# Designing an antibody Fv against a Shewanella cupin

The target is a cupin domain-containing protein from Shewanella.

Target sequence: MFRWFGYLPEGQWYDQTQHEWVMLLKGEVTLEFEQGDSVTLTPGDYLTIVPHQKHRVASTSKSSETLWLAVFYD

Starting design, with VH and VL each numbered sequentially: VH: QVQLRESGPGLVKPSQTLSLTCTVSGDSVSSRDHSWNWIRQRPGRGLEWIGYINHRGTTKYNPSLRSRIAISLETAKNQLSLRLSSVSAADTAIYYCARQLVVPGGGLPQRLLDFWGQGTLVTVSS VL: DIQMTQSPSSLSASVGDRVTITCRASHNIDYYLNWYQQKPGKAPKLLIYAASRLQSGVPSRFSGSGSRTDFTLTISSLQPEDFAAYYCQQTYNYPPTFGQGTRLEIK

Structure prediction before any mutation:
Amino acid sequence: MFRWFGYLPEGQWYDQTQHEWVMLLKGEVTLEFEQGDSVTLTPGDYLTIVPHQKHRVASTSKSSETLWLAVFYD
Amino acid sequence: QVQLRESGPGLVKPSQTLSLTCTVSGDSVSSRDHSWNWIRQRPGRGLEWIGYINHRGTTKYNPSLRSRIAISLETAKNQLSLRLSSVSAADTAIYYCARQLVVPGGGLPQRLLDFWGQGTLVTVSS
Amino acid sequence: DIQMTQSPSSLSASVGDRVTITCRASHNIDYYLNWYQQKPGKAPKLLIYAASRLQSGVPSRFSGSGSRTDFTLTISSLQPEDFAAYYCQQTYNYPPTFGQGTRLEIK
């Protein structure tokens, strides 16, 4: 499943019931988690977001388009 | 080069509030990329995490100390602070501030403390 | 809280020896384990994160292995500057907790 990620205002979060595996293909993205952690991905980086781990896209590259692959699974 | 330096009184009386400051250079306490931790090391004992604060002011505290802890940022001075209330001799320790970085770990995100201050000894004694 | 237990509490070894320090978690912590080195009078220094990943600037004689509950820090050829205390830290759950430390003494 392909999910479109948009910016959310600070204090608002995505919350999903599935696992989400995310790999950055182009650009740069900074993800922020409700507990205060922030992680930046560059092309080739990947991570998994577990169910109900609240997160948002905090920033993306200003100078190039950002492309990522998201896989949702149970 | 990132450097962290703890400062504050070396001696505190029982029942008072311990108050420490960590001054950061070579990085910003407002950086979204990092959070700022306090850790202590009591004599003859290991390391104990106290809590952290991030650029948004979001804090997380060790439950064992939570009722007595306050961590805050002073962004204009590029500092973070620790207040620990109602101290006793058990709070005598070397106190460290440390920077937390979260990296992609090939799966779930990995938290690590990549830069530490030199530490400051606080003695609680009458 | 997740309890971290290190073994041994202290050991003595000679320059050139292979040294192994273990860390056991009371709960499954997957790979969320860091190793720190603390020399006398100094702050801890990060050696290894995510159980096996070497921090930048750390000599390659240091390595980490293990998963779930059992973890190992290995120094393949001990050097005089490796005299220190070593601490594991779990970062799986809050509060993050440290092992009680292993003191490595050079004969």

All structures and binding effects described here are computed, so however plausible they look, they are predictions and not measurements.

## CDR-H1 and CDR-H2

Can you tell whether VH Arg32Met affects how the binder binds the target?

Prediction: It doesn't appear to. The replacement exchanges a positive side chain in CDR-H1 for a flexible, nonpolar one. Neither the starting design nor this variant settles into a reliable position on the target, so there are no contacts to compare. The starting sequence remains the working design.

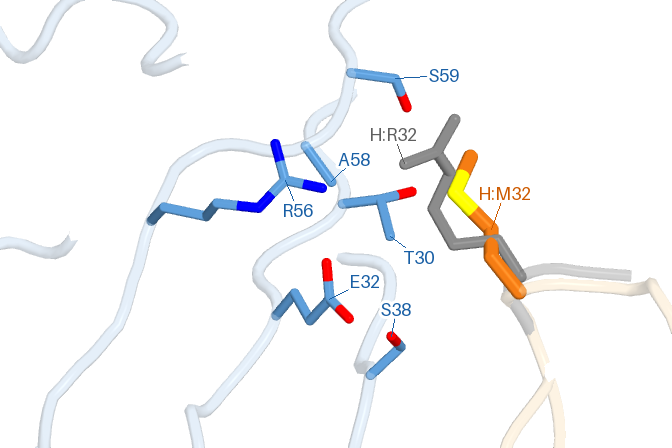
VH Arg32Met near target Thr30, Glu32, Ser38 and Arg56, with the old side chain gray, the new one orange and target residues blue. Dashes in these pictures mark polar contacts in a single prediction; the discussion ignores those that don't recur across predictions.

Would you expect VH Arg56Asn to help this binder engage the target?

Prediction: No, it should hinder engagement. This CDR-H2 position loses its charge and much of its reach, though it stays polar. The binder's placement is uncertain both before and after, so no particular contact accounts for the decline. Arginine stays.

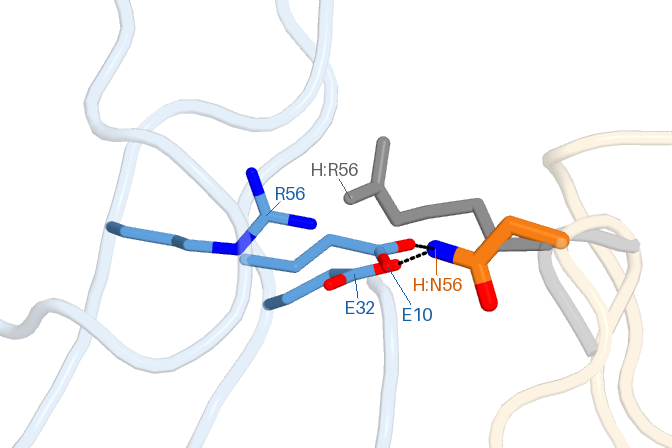
VH Arg56Asn with target Glu10, Glu32 and Arg56, the old binder overlaid on the new pose.

If VH Arg56Ala were adopted, would it be worth keeping for binding purposes?

Prediction: Not especially; computed binding barely changes, and there is still no dependable pose. Alanine removes the charge just as asparagine does, so charge loss alone is unlikely to explain the previous result. The working design is unchanged.

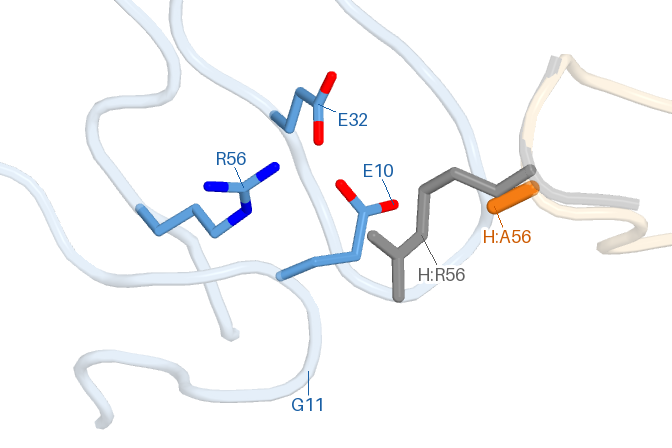
VH Arg56Ala with target Glu10, Gly11, Glu32 and Arg56.

## CDR-H3 and the target's strands

Does VH Pro109Leu affect how the binder binds the target?

Prediction: It seems to: modelled binding improves greatly. With proline the binder has no well-defined placement. With leucine it finds one, and the new side chain rests against target Phe33, Val39 and Leu47, which form a hydrophobic patch on the strands.

A branched, nonpolar side chain is well suited to covering such a patch and shielding it from water. Removing proline's ring may also free the loop to fit the surface. This variant becomes the working design.

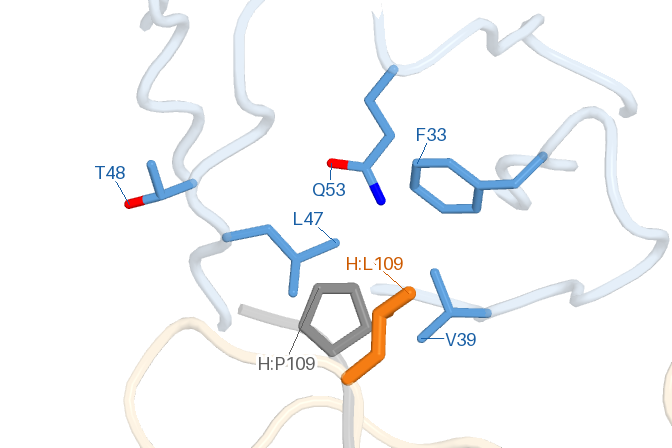
VH Pro109Leu with target Phe33, Val39, Leu47, Thr48 and Gln53.

Would you expect VH Leu109Lys to help the binder engage the target?

Prediction: No, it should hinder engagement severely. Where leucine covers target Phe33, Val39 and Leu47, lysine makes no lasting contact, probably because burying its charge among nonpolar groups is costly.

The backbone hydrogen bond between VH Gly107 and target Thr48 also disappears, as does the bond from VH Arg56 to the backbone of target Glu34. New hydrogen bonds join VH Asp33 to target Thr40, and VH Tyr52 and Asn54 to the backbone at target Gln35 and Gly36, but they evidently do not compensate. Leucine stays.

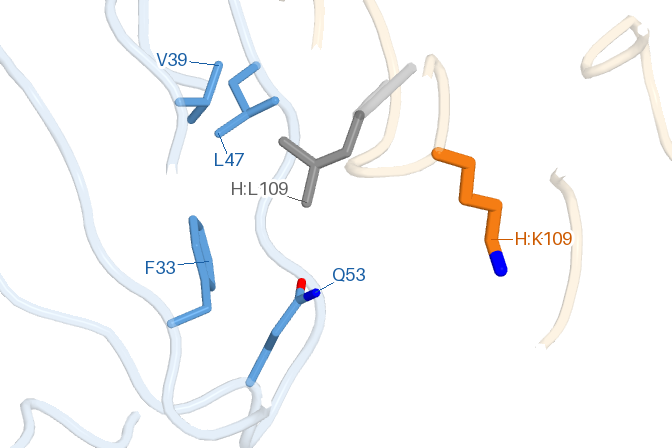
VH Leu109Lys with target Phe33, Val39, Leu47 and Gln53.

If VH Gly107Glu were adopted, would it be worth keeping?

Prediction: No, computed binding declines sharply. Glycine pairs its backbone with that of target Thr48. Glutamate keeps this pairing and even adds a hydrogen bond to the same residue, but the binder shifts on the target.

VH Arg32 loses its backbone hydrogen bond to target Ser38 and meets Thr40, VH Arg56 releases target Glu34, and VH Arg111 lies against target Gln35 and Asp37. Making room for a side chain at 107 may disturb the wider fit. The working design keeps glycine.

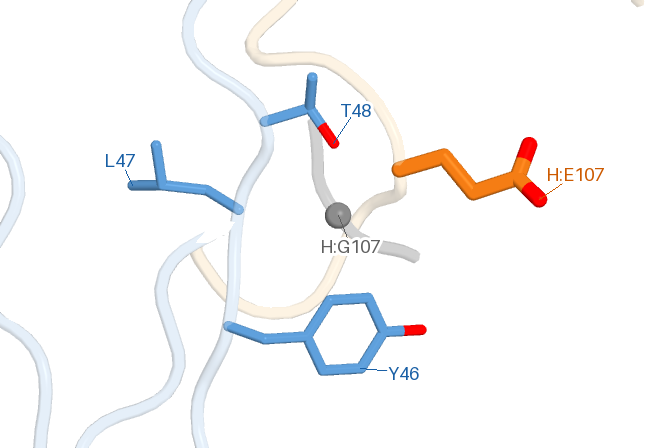
VH Gly107Glu with target Tyr46, Leu47 and Thr48.

Can you tell whether VH Arg111Tyr affects binding?

Prediction: It doesn't appear to. Arginine forms a salt bridge with target Asp37, whereas tyrosine hydrogen-bonds to that residue and lies against it. VH Val102 meanwhile loses touch with Asp37. The even trade suggests that a neutral hydrogen-bond donor can stand in for the positive charge here. With nothing gained, arginine remains.

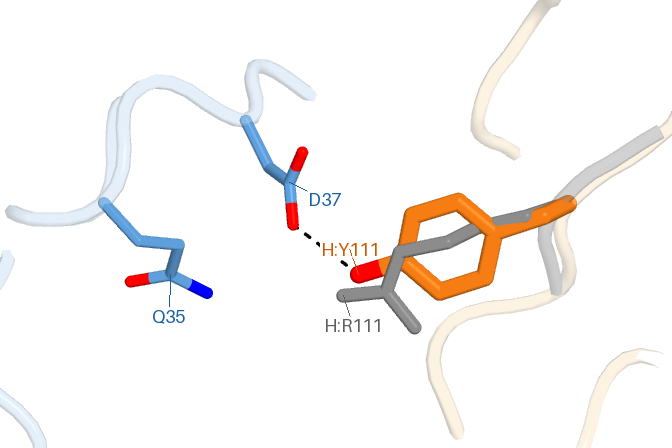
VH Arg111Tyr with target Gln35 and Asp37.

Would you expect VH Pro104Ile to help the binder engage the target?

Prediction: No, it should weaken engagement considerably. Proline nestles against target Val39, Leu41 and Asp45. Isoleucine still meets Val39 and Leu41 but exchanges Asp45 for Leu47. In CDR-H2, VH Tyr52 gains a bond to the backbone of target Gln35, while VH Arg56 loses its bond to Glu34, meets Glu10 and approaches the like charge of target Arg56.

Isoleucine's nonpolar contacts look reasonable and do not explain so large a loss. Proline's rigid ring may be holding CDR-H3 in a useful shape, and it is retained.

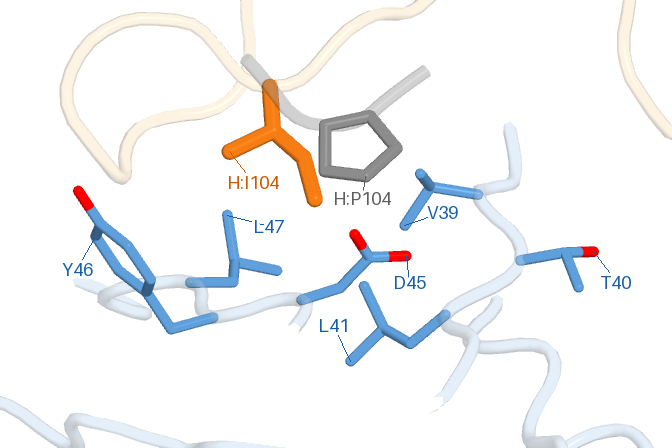
VH Pro104Ile with target Val39, Leu41, Asp45 and Leu47.

If VH Leu109Tyr were adopted, would it be worth keeping?

Prediction: No, modelled binding falls steeply. Leucine's fit against target Phe33, Val39 and Leu47 gives way to a complex with no reliable arrangement. Tyrosine's broad ring and polar tip may not fit the patch. Taken with proline and lysine, this suggests that the site selects for shape as well as nonpolar character. Leucine stays.

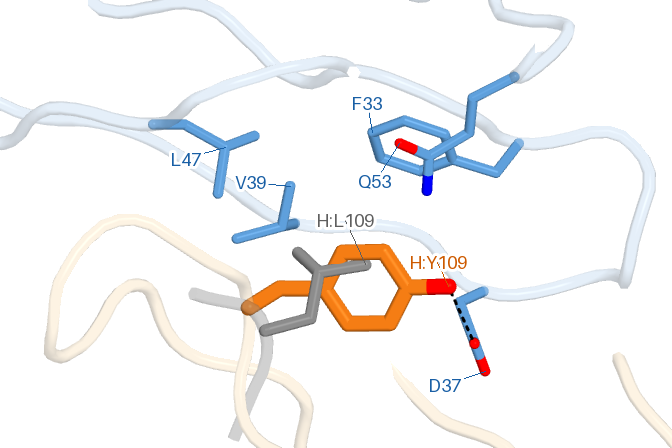
VH Leu109Tyr with target Phe33, Asp37, Val39, Leu47 and Gln53.

Does VH Gly106Thr affect how the binder binds the target?

Prediction: It seems to: computed binding weakens greatly. Glycine only grazes target Tyr46, yet with threonine the binder can no longer be placed with confidence. So light a contact hardly explains the loss. More likely, the loop needs a backbone conformation that is easy for glycine and hard for a β-branched residue. The variant is set aside.

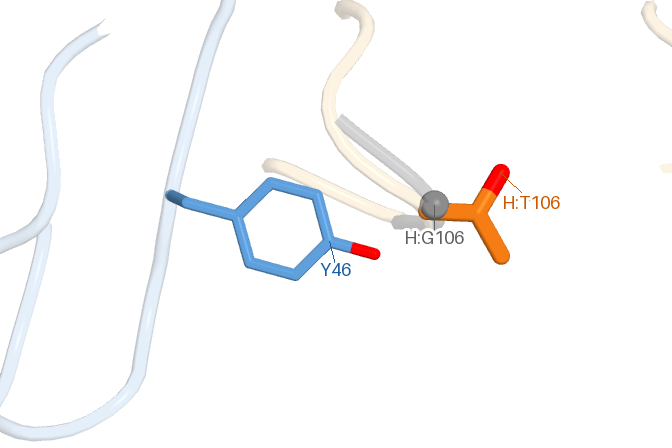
VH Gly106Thr with target Tyr46.

Would you expect VH Gly107Tyr to help the binder engage the target?

Prediction: No, it should hinder engagement greatly. Tyrosine hydrogen-bonds to target His19 and lies against His19, Thr48 and Val50, but glycine's backbone pairing with Thr48 is gone. VH Leu109 also comes away from target Val39.

Farther off, VH Arg32 meets target Thr30, and CDR-H2 trades its bond to Glu34 for bonds to Gln35 and Gly36. The ring seems to win its own contacts at the expense of the loop's seating, so glycine remains.

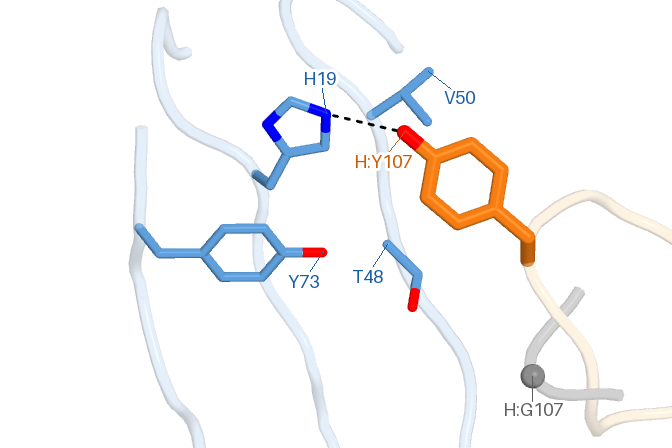
VH Gly107Tyr with target His19, Thr48, Val50 and Tyr73, the old binder overlaid on the new pose.

## The VL loops and CDR-H3

If VL Tyr32Ala were adopted, would it be worth keeping for binding purposes?

Prediction: Yes, computed binding improves. Neither side chain at this CDR-L1 position makes a persistent contact with the target. The differences appear in CDR-H2, where VH Tyr52 and Asn54 hydrogen-bond to the backbone at target Gln35 and Gly36, VH His55 bonds to target Glu32, and VH Arg56 lets go of Glu34.

Removing the ring may allow the VH loops to settle differently. However, the Tyr52 and Asn54 bonds also occur in much poorer variants, so they cannot be the whole explanation. The working design now carries VH Pro109Leu + VL Tyr32Ala.

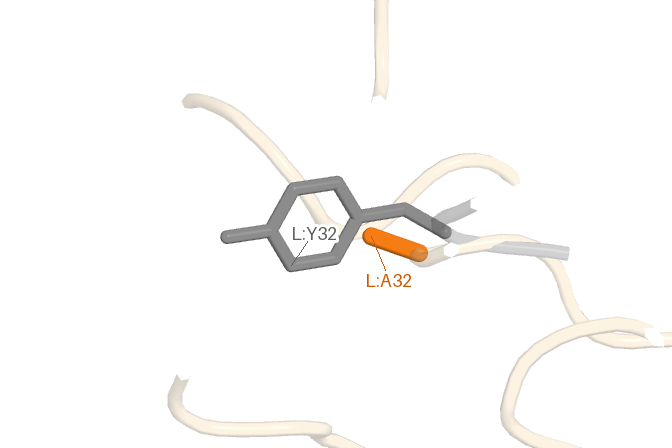
VL Tyr32Ala, with no target residue close enough to be drawn.

Can you tell whether VH Leu108Gln affects binding?

Prediction: It doesn't appear to. Leucine only brushes target Leu47, and glutamine brushes Leu47 and Thr48. This CDR-H3 side chain probably buries little surface, which would explain why a polar residue serves about as well. The working design keeps leucine.

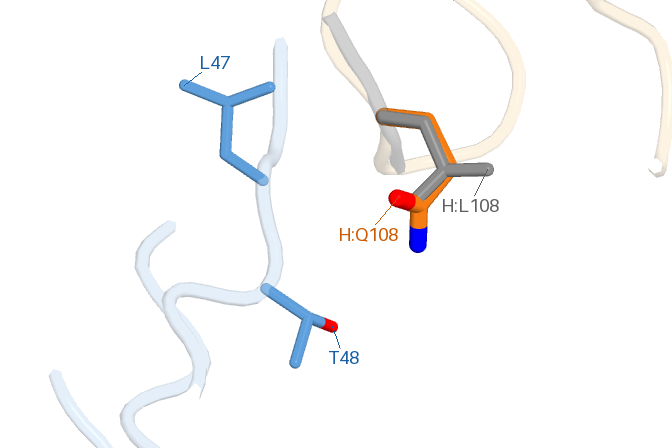
VH Leu108Gln with target Leu47 and Thr48.

Would you expect VH Gly107Trp to help the binder engage the target?

Prediction: No, it should hinder engagement severely. Tryptophan leans on target Thr48 but lacks glycine's backbone bond to it, and VH Leu109 again loses target Val39. New hydrogen bonds from VH Gln100 to target Asp37, and between the backbones of VH Gly105 and target Tyr46, do not make up for this.

Glutamate, tyrosine and tryptophan all fare badly at 107, which points to a need for glycine's small size or flexibility. Glycine stays.

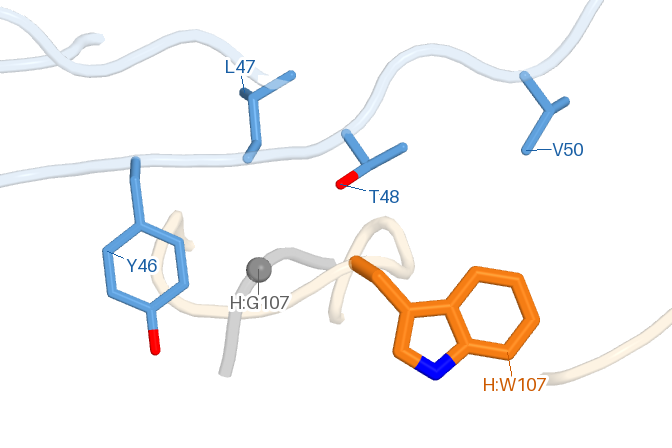
VH Gly107Trp with target Tyr46, Leu47, Thr48 and Val50.

If VL Pro96Leu were adopted, would it be worth keeping?

Prediction: Yes, modelled binding improves, although neither residue at this CDR-L3 position holds a contact with the target. Nearby VL Tyr94 now lies against target Asp37 and VH Tyr52 against target Gly36, while VH Arg111 is less snug against Asp37.

The benefit appears indirect, perhaps through a reshaped CDR-L3 or altered packing between VH and VL. The replacement joins the working design.

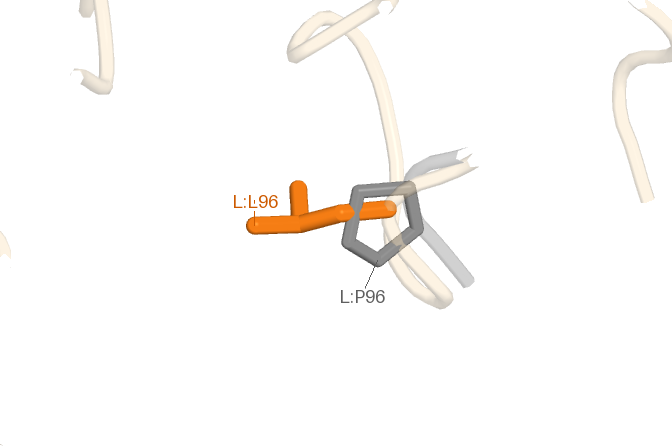
VL Pro96Leu, with no target residue close enough to be drawn.

With VL Leu96 in place, does VH Leu108Gln affect binding?

Prediction: It doesn't appear to. Both side chains make only glancing contact with target Leu47, and VH Tyr52 slips away from target Gly36 at no clear cost. Position 108 again seems peripheral, and the working design is unchanged.

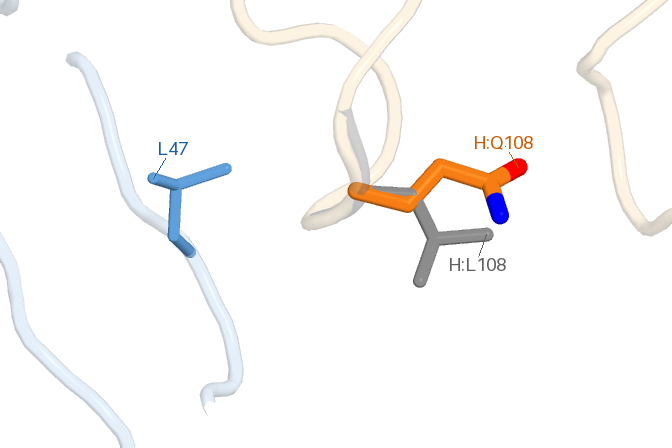
VH Leu108Gln with target Leu47.

## The whole interface

The best design carries VH Pro109Leu + VL Tyr32Ala + VL Pro96Leu. It is predicted to bind far better than the starting design, though its interface is modelled with only moderate confidence.

Final design: VH: QVQLRESGPGLVKPSQTLSLTCTVSGDSVSSRDHSWNWIRQRPGRGLEWIGYINHRGTTKYNPSLRSRIAISLETAKNQLSLRLSSVSAADTAIYYCARQLVVPGGGLLQRLLDFWGQGTLVTVSS VL: DIQMTQSPSSLSASVGDRVTITCRASHNIDYALNWYQQKPGKAPKLLIYAASRLQSGVPSRFSGSGSRTDFTLTISSLQPEDFAAYYCQQTYNYPLTFGQGTRLEIK

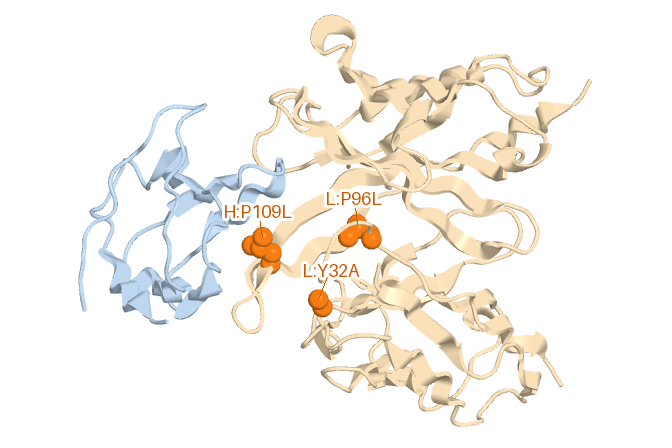
The whole final complex, with the target pale blue, the binder pale orange and the side chains that differ from the start shown as orange spheres.

The predictions chiefly favor a CDR-H3 that covers the target's hydrophobic strand residues. VH 109 needs a leucine-like side chain against target Phe33, Val39 and Leu47, while VH Pro104 covers Val39 and Leu41 with Val102 alongside. Glycine is favored at VH 106, and at VH 107, where the backbone pairs with target Thr48.

Around this core, the model favors polar partners. Target Asp37 is met by VH Gln100, VL Tyr94 and VH Arg111, where tyrosine does about as well. Target Glu32 pairs with VH Arg32 and His55, and the backbone at Gln35 and Gly36 with VH Tyr52 and Asn54. Most of these partners are not tested individually. Away from direct contact, alanine at VL 32 and leucine at VL 96 are favored, while VH 108 accepts leucine or glutamine.

The predictions argue against proline, lysine or tyrosine at VH 109, isoleucine at VH 104, threonine at VH 106 and large side chains at VH 107. Extra contacts appear to be worth little when they disturb the way CDR-H3 sits on the strands.